Researcher: Which surface does this nanobody cover on its target, a winged helix-turn-helix domain-containing protein from Lactobacillaceae?

Target: MCPFRTYTVDCKINPNSVRINFTIYHNYYNGELTINFDSQTVKVNQNEIHLTPTEYKVLIILAENTSRVLTHRYLLKEVWGTESVEDTSSLRVTIATLRKKIEVNTQNQYIKTHIGVGYQMVQLDS

Starting nanobody: QVQLVESGGGLVQAGGSLRLSCAASGSLSDDDAFGWYRQAPGKQRELVAAIYFDGDTKYADSVKGRFTLSRDNAKNTVYLQMNSLKPEDTAVYYCNVRGSGDYWGQGTQVTVSS

Co-folded model of the target and the binder:
């Protein structure tokens, strides 16, 4: 049993001091990608990269769900507030821009497309 | 699933030209991106050029103005036109398709003699 309750406010002795509860922690780490949630700072290979608010929102939703496949419908709802999957162009452009910014200078894939389904943040080996 | 066949490498004199081809077969997503990377002996693999589903392209600074990437969607093939080649362009060039997977070709050697 946890000697403290897992409240977001009072549980400073979090048993998952690794990345299990990323919504509570300052940082996300995956290969060369680092996200500081407090400052909204994103780095690849220690170089800070600039993201628009929409790009950042897509990135952190993928990162918080690392290894899970997130559907087009889910991402459209969470980021754009719509459940319509007839027009995925904004999501596709945002994903392409994220790839240009976080993948292009590395040999690593972070964002995988699941054809007809959605997107996944891939956990890289460290 | 996805197979990449590279061709067009070889030996060329400095100042010469080569055209690399990368033909992809198998199940590609419309938002897959094609890229060319290169690796010289003892160096890290580096991006040369990439083309994205929206037609946007990115080039390494060292090749801008000399290399041109183009895509033939009907053939699922990308071409890298390499002009004004320099000895420092000598490397193994790898085709990459990324998006629905992360696929790499076998590499093709480009050697630029002075």
């Amino acid at each position: 049993m946890c000697p403290f309750r897992t409240y977001t406010v009072d549980c400073k002795i979090n048993p998952n001091s690794v990345r299990i509860n990323f919504t509570i922690y300052h940082n996300y780490y995956n290969g060369e990608l680092t996200i500081n949630f407090d400052s909204q700072t994103v780095k690849v290979n220690q170089n800070e990269i600039h993201l628009t608010p929409t790009e950042y929102k897509v990135l952190i939703i993928l990162a918080e769900n690392t290894s899970r496949v997130l559907t087009h419908r889910y991402l459209l709802k969470e980021v754009w507030g719509t459940e319509s999957v007839e027009d995925t162009s904004s999501l596709r452009v945002t994903i392409a821009t994220l790839r240009k910014k976080i993948e292009v200078n590395t040999q690593n894939q972070y964002i995988k497309t699941h054809i007809g389904v959605g997107y996944q943040m891939v956990q890289l080996d460290s | 699933q996805v197979q990449l066949v590279e061709s067009g490498g070889g030996l060329v004199q400095a100042g010469g030209s080569l055209r690399l081809s990368c033909a992809a077969s198998g199940s590609l997503s419309d938002d897959d991106a094609f890229g060319w990377y290169r690796q010289a002996p003892g160096k890290q693999r580096e991006l040369v050029a990439a083309i994205y589903f929206d037609g946007d392209t990115k080039y390494a600074d060292s090749v801008k103005g000399r290399f041109t990437l183009s895509r033939d969607n009907a053939k699922n093939t990308v071409y890298l036109q390499m002009n004004s080649l320099k000895p420092e362009d000598t490397a193994v060039y790898y085709c990459n398709v990324r998006g629905s997977g992360d696929y790499w070709g076998q590499g093709t050697q480009v050697t630029v003699s002075s």

Modeller: It covers a helix, the following loop and nearby strands. Structures and binding outcomes here are model predictions, not measurements. Numbering is sequential along each chain, without an antibody scheme. Each trial is compared with the template, the best design so far.

Researcher: Binder Tyr52 in CDR2 rests against target Lys100. What does Tyr52→Gly do?

Modeller: It ranks far lower, with no reliable pose. Removing the ring probably strips away important packing.

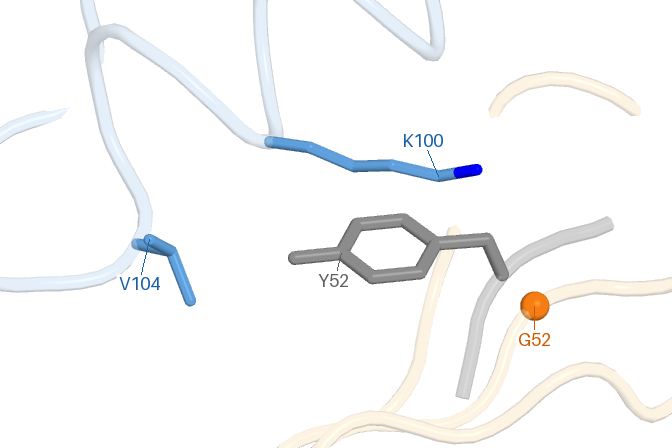
Tyr52→Gly, overlaid on the earlier pose near Lys100 and Val104, with the old side chain gray, the new orange and target residues blue. These views use one predicted model apiece and draw its polar contacts as dashes; the description keeps to bonds found in a majority of the models.

Researcher: In CDR3, Arg98 hydrogen-bonds to the backbone of target Gln107 and Asn108 and touches Gln109. What about Arg98→Asn?

Modeller: This ranks far lower, and its placement is uncertain. Asparagine may be too short to reach that loop backbone.

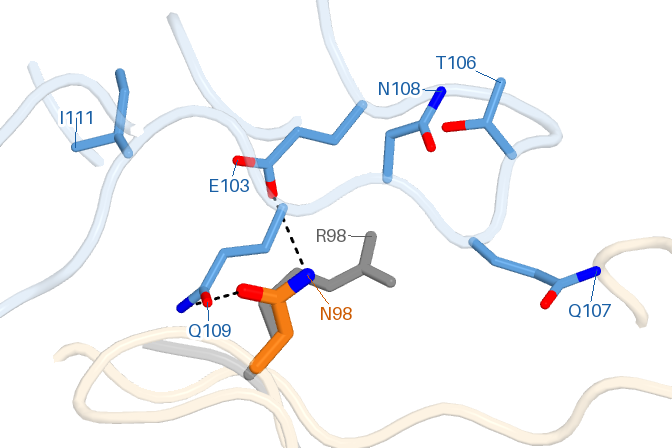
Arg98→Asn beside the target loop from Thr106 to Gln109.

Researcher: And Ser27→Asp + Gly101→Ile? Ser27 in CDR1 has no stable contact, while the backbone of CDR3's Gly101 bonds to target Gln109.

Modeller: The pair ranks much lower. Without a dependable pose, contacts cannot explain why, and neither change is isolated.

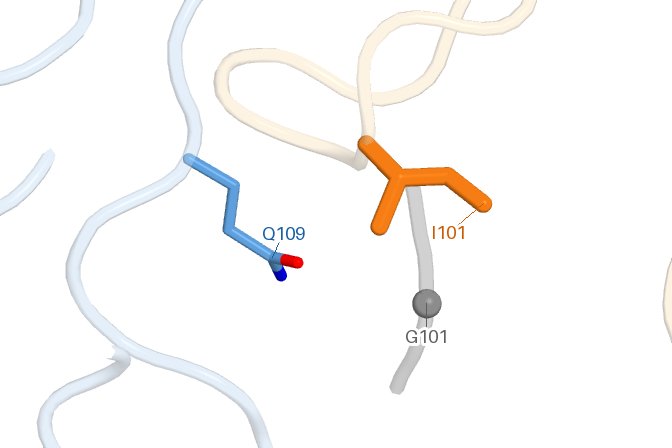
Gly101→Ile, overlaid on the earlier pose near target Gln109.

Researcher: Arg98 holds the target loop, and neighbouring Ser100 touches target Ile115. How does Arg98→Trp + Ser100→Asn fare?

Modeller: Far lower, with no settled pose. Losing arginine's hydrogen bonds is a plausible cause, but Asn100 could contribute.

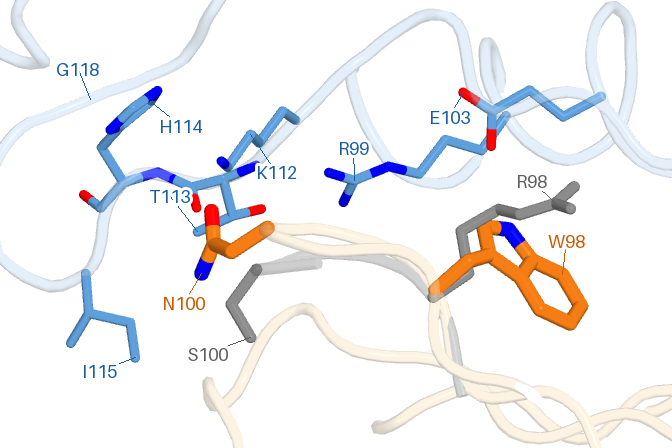
Arg98→Trp + Ser100→Asn, overlaid on the earlier pose near target Glu103, Thr113 and Ile115.

Researcher: CDR2's Lys58 lies against target Val104, and Gly101 bonds to target Gln109. What about Lys58→Tyr + Gly101→Leu?

Modeller: The design ranks far lower and cannot be placed confidently. Either bulkier side chain might be responsible.

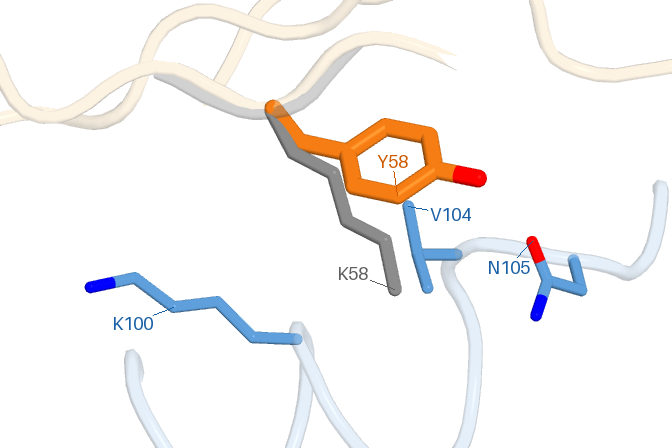
Lys58→Tyr, overlaid on the earlier pose near target Lys100, Val104 and Asn105.

Researcher: What does Tyr52→Phe do to the ring resting on target Lys100?

Modeller: It ranks higher and becomes the template. Phe52 touches both Lys100 and Val104, and binder Lys58 gains a hydrogen bond to Lys100's backbone. A ring without the hydroxyl probably suits the nonpolar patch formed by valine and lysine's carbon chain.

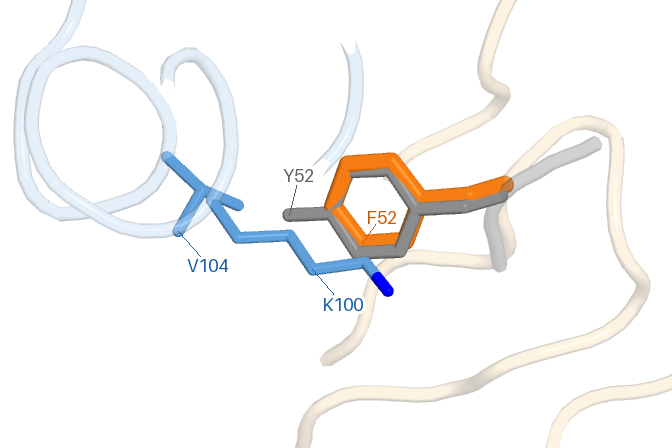
Tyr52→Phe beside target Lys100 and Val104.

Researcher: Arg98 now touches target Glu103 and Gln109 and bonds to the Gln107 and Asn108 backbone. And Arg98→Lys?

Modeller: That ranks lower. Lysine lies along the loop and keeps the bond to Gln107, but loses the one to Asn108. Charge alone seems insufficient: arginine's broad guanidinium group can bridge several backbone carbonyls.

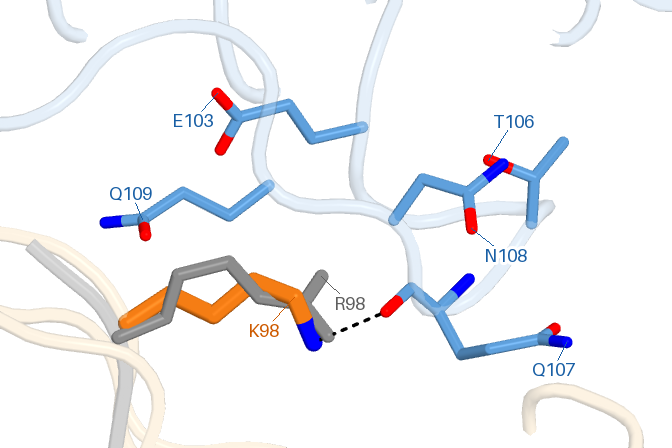
Arg98→Lys beside target Glu103, Gln107, Asn108 and Gln109.

Researcher: Ala33 in CDR1 makes no lasting contact, and Asp54 in CDR2 now only grazes target Lys100. What about Ala33→Met + Asp54→Pro?

Modeller: Together they rank higher, and both enter the template. Met33 has no consistent contact, and Pro54 just brushes target Val93. Binder Asp30 gains a salt bridge to target Arg92, which Asp31 also touches, while some packing elsewhere is lost. The loops may settle differently, but neither change can be credited alone.

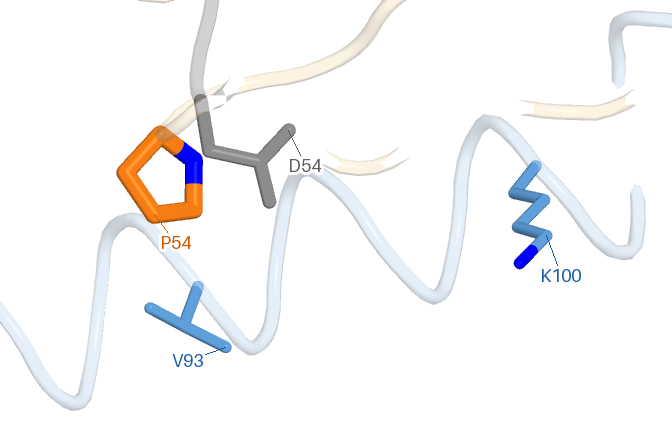
Asp54→Pro near target Val93 and Lys100.

Researcher: Ala50 in CDR2 hardly reaches target Val104. How does Ala50→Trp do?

Modeller: It ranks lower. Trp50 does pack against Val104, and binder Met33 reaches target Arg99, so the contacts don't explain the decline. The large ring may crowd its neighbours.

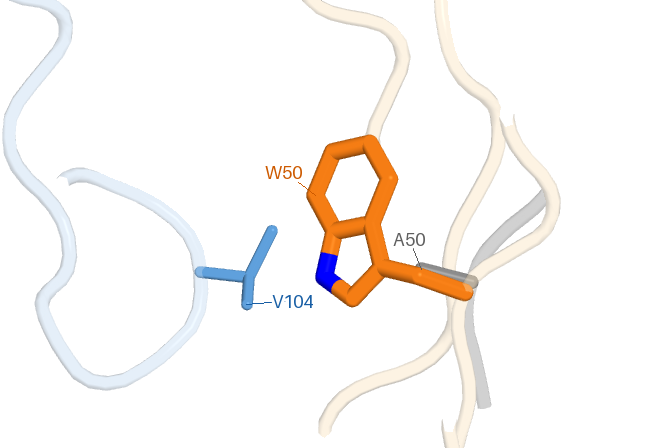
Ala50→Trp beside target Val104.

Researcher: Phe52 covers target Lys100 and Val104, and Pro54 brushes Val93. What happens with Phe52→Tyr + Pro54→Arg?

Modeller: The pair ranks far lower. Tyr52 keeps both contacts, Arg54 only skims target Ser89 and Val93, and binder Arg98 loses its packing with Gln107. Tyrosine ranked below phenylalanine earlier, and arginine may be unwelcome near a positively charged helix, but their shares are unknown.

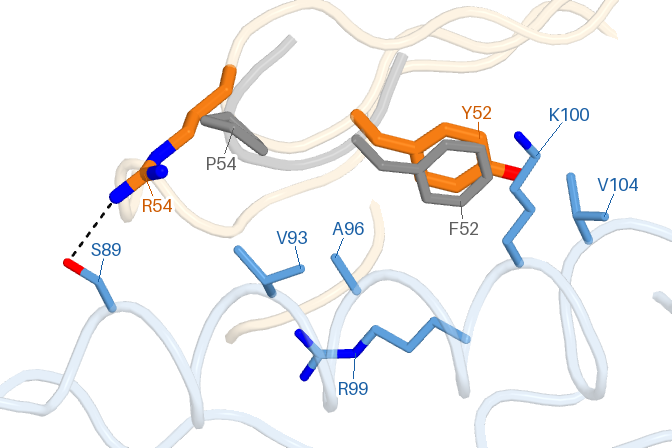
Phe52→Tyr + Pro54→Arg near target Ser89, Val93, Lys100 and Val104.

Researcher: Thr57 in CDR2 has only a glancing contact with target Lys100. And Thr57→Gly?

Modeller: The design ranks much lower. Gly57 makes no stable contact, and although binder Phe52 gains target Ala96, both Asp31 and Phe53 lose their packing against Arg92. Threonine may support CDR2's shape, which flexible glycine would loosen.

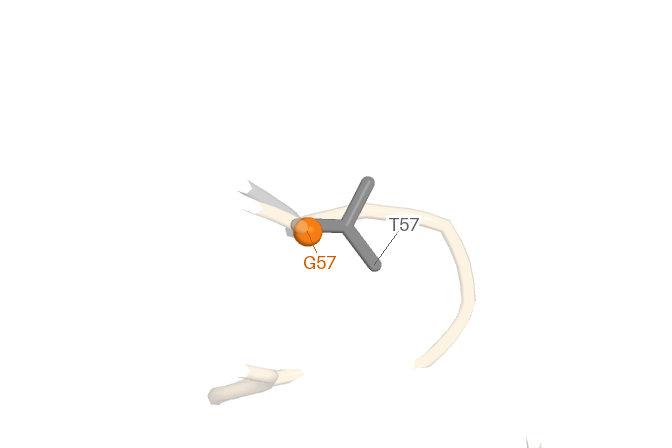
Thr57→Gly, with no target residue close enough to be drawn.

Researcher: CDR1's Asp31 packs against target Arg92 and Tyr119, salt-bridges the first and hydrogen-bonds the second. Its backbone also bonds to Arg99. What about Asp31→Tyr?

Modeller: Far lower. Tyr31 only grazes Arg92, and binder Asp30 loses its salt bridge. Binder Asp32 picks up bridges to Arg92 and Arg99, apparently without compensating. This arginine-rich site seems to suit a small acid at 31.

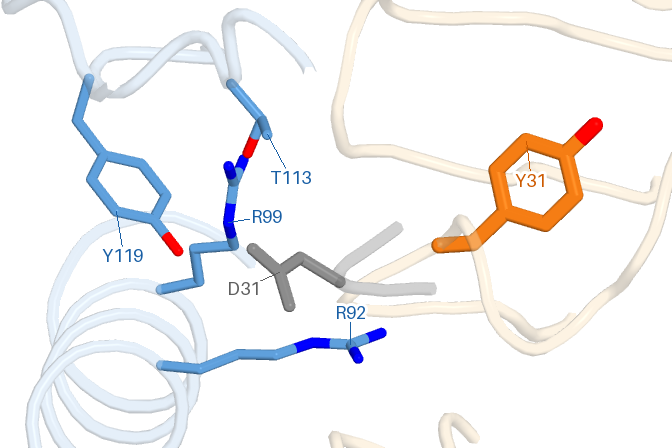
Asp31→Tyr near target Arg92, Arg99, Thr113 and Tyr119.

Researcher: Lys58 now lies across target Lys100 and Val104. How does Lys58→Trp compare?

Modeller: It ranks lower. Tryptophan keeps both contacts, but binder Asp31 loses its bridge to Arg92, framework Tyr37 its bond to Val104's backbone, and Arg98 its packing with Gln107. The bulky ring may shift the whole binder.

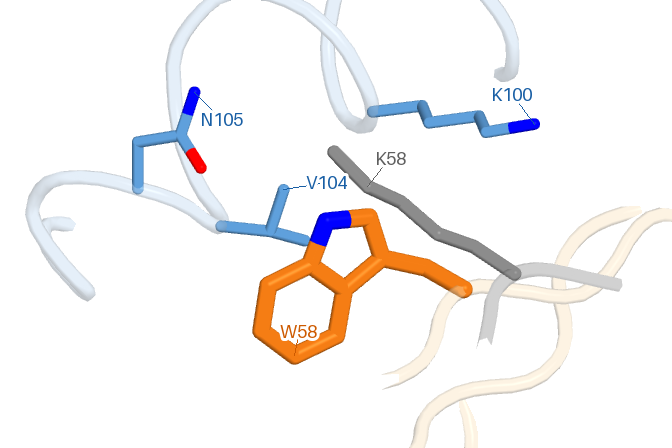
Lys58→Trp beside target Lys100, Val104 and Asn105.

Researcher: Gly101 bonds to target Gln109 through its backbone. What does Gly101→Gln do?

Modeller: It ranks about level, so the template stays. Gln101 keeps that bond, which needs no particular side chain. Glycine therefore isn't essential here, though the earlier isoleucine and leucine pairs remain unexplained.

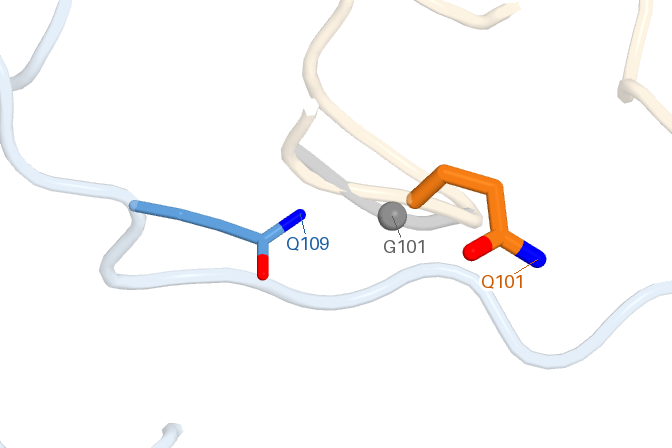
Gly101→Gln beside target Gln109.

Researcher: Asp102 in CDR3 lightly touches target Gln107 and Gln109. And Asp102→Asn?

Modeller: This ranks higher and is carried forward. Asn102 hydrogen-bonds to Gln107's backbone, packs against Gln109 and bonds to it through its own backbone. Binder Met33 now reaches Val104, though some contacts go, including Gly101's bond to Gln109 and Asp31's bridge to Arg92. The likely advantage is that an amide can donate a hydrogen bond to a backbone carbonyl, which charged aspartate cannot.

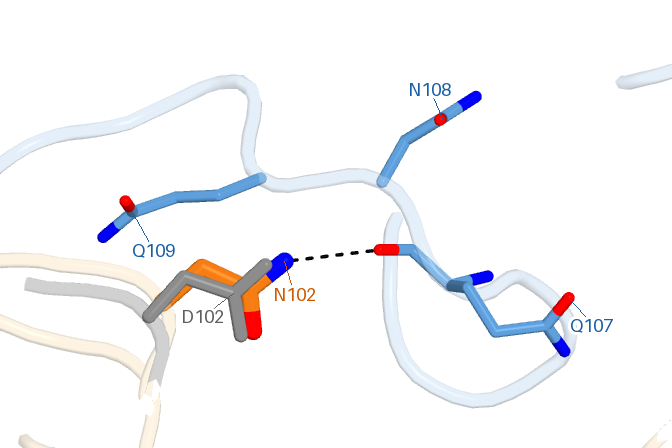
Asp102→Asn beside target Gln107, Asn108 and Gln109.

Researcher: Arg98 now bonds to the backbone of target Glu103, Thr106 and Asn108 and touches Gln107 and Gln109. What about Arg98→Pro?

Modeller: It ranks far lower, with no trustworthy pose. Proline cannot supply those bonds and may also distort CDR3.

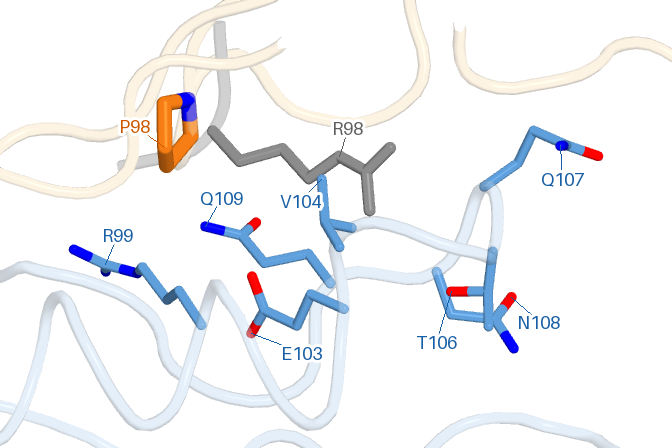
Arg98→Pro, overlaid on the earlier pose near target Glu103 and Thr106 to Gln109.

Researcher: Which design is best overall?

Modeller: The one carrying Ala33→Met + Tyr52→Phe + Asp54→Pro + Asp102→Asn. It ranks far higher than the start, with a confidently predicted interface.

Final nanobody: QVQLVESGGGLVQAGGSLRLSCAASGSLSDDDMFGWYRQAPGKQRELVAAIFFPGDTKYADSVKGRFTLSRDNAKNTVYLQMNSLKPEDTAVYYCNVRGSGNYWGQGTQVTVSS

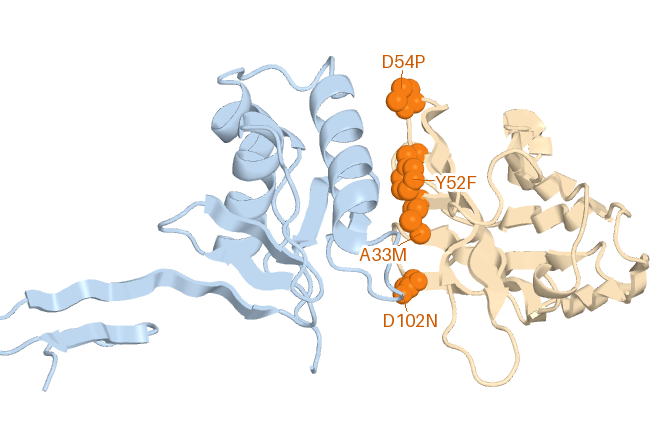
The final complex, with the target pale blue, the binder pale orange and side chains that differ from the start as orange spheres.

Researcher: What does this target want from a binder?

Modeller: The predictions favor hydrogen-bond donors facing the target loop: arginine at binder position 98 and asparagine at 102, with Gly99's backbone bonding to target Gln109 and Thr113. Along the helix, they favor phenylalanine at 52 over Lys100 and Val104, and a small acid at 31 near Arg92, Arg99 and Tyr119. Binder Asp30 and Asp56 add salt bridges and Phe53 adds packing, though none was varied. Met33 and Pro54 are supported only as a pair.

They disfavor replacing Arg98, even with lysine, as well as glycine at 52 or 57, tyrosine at 31, and tryptophan at 50 or 58.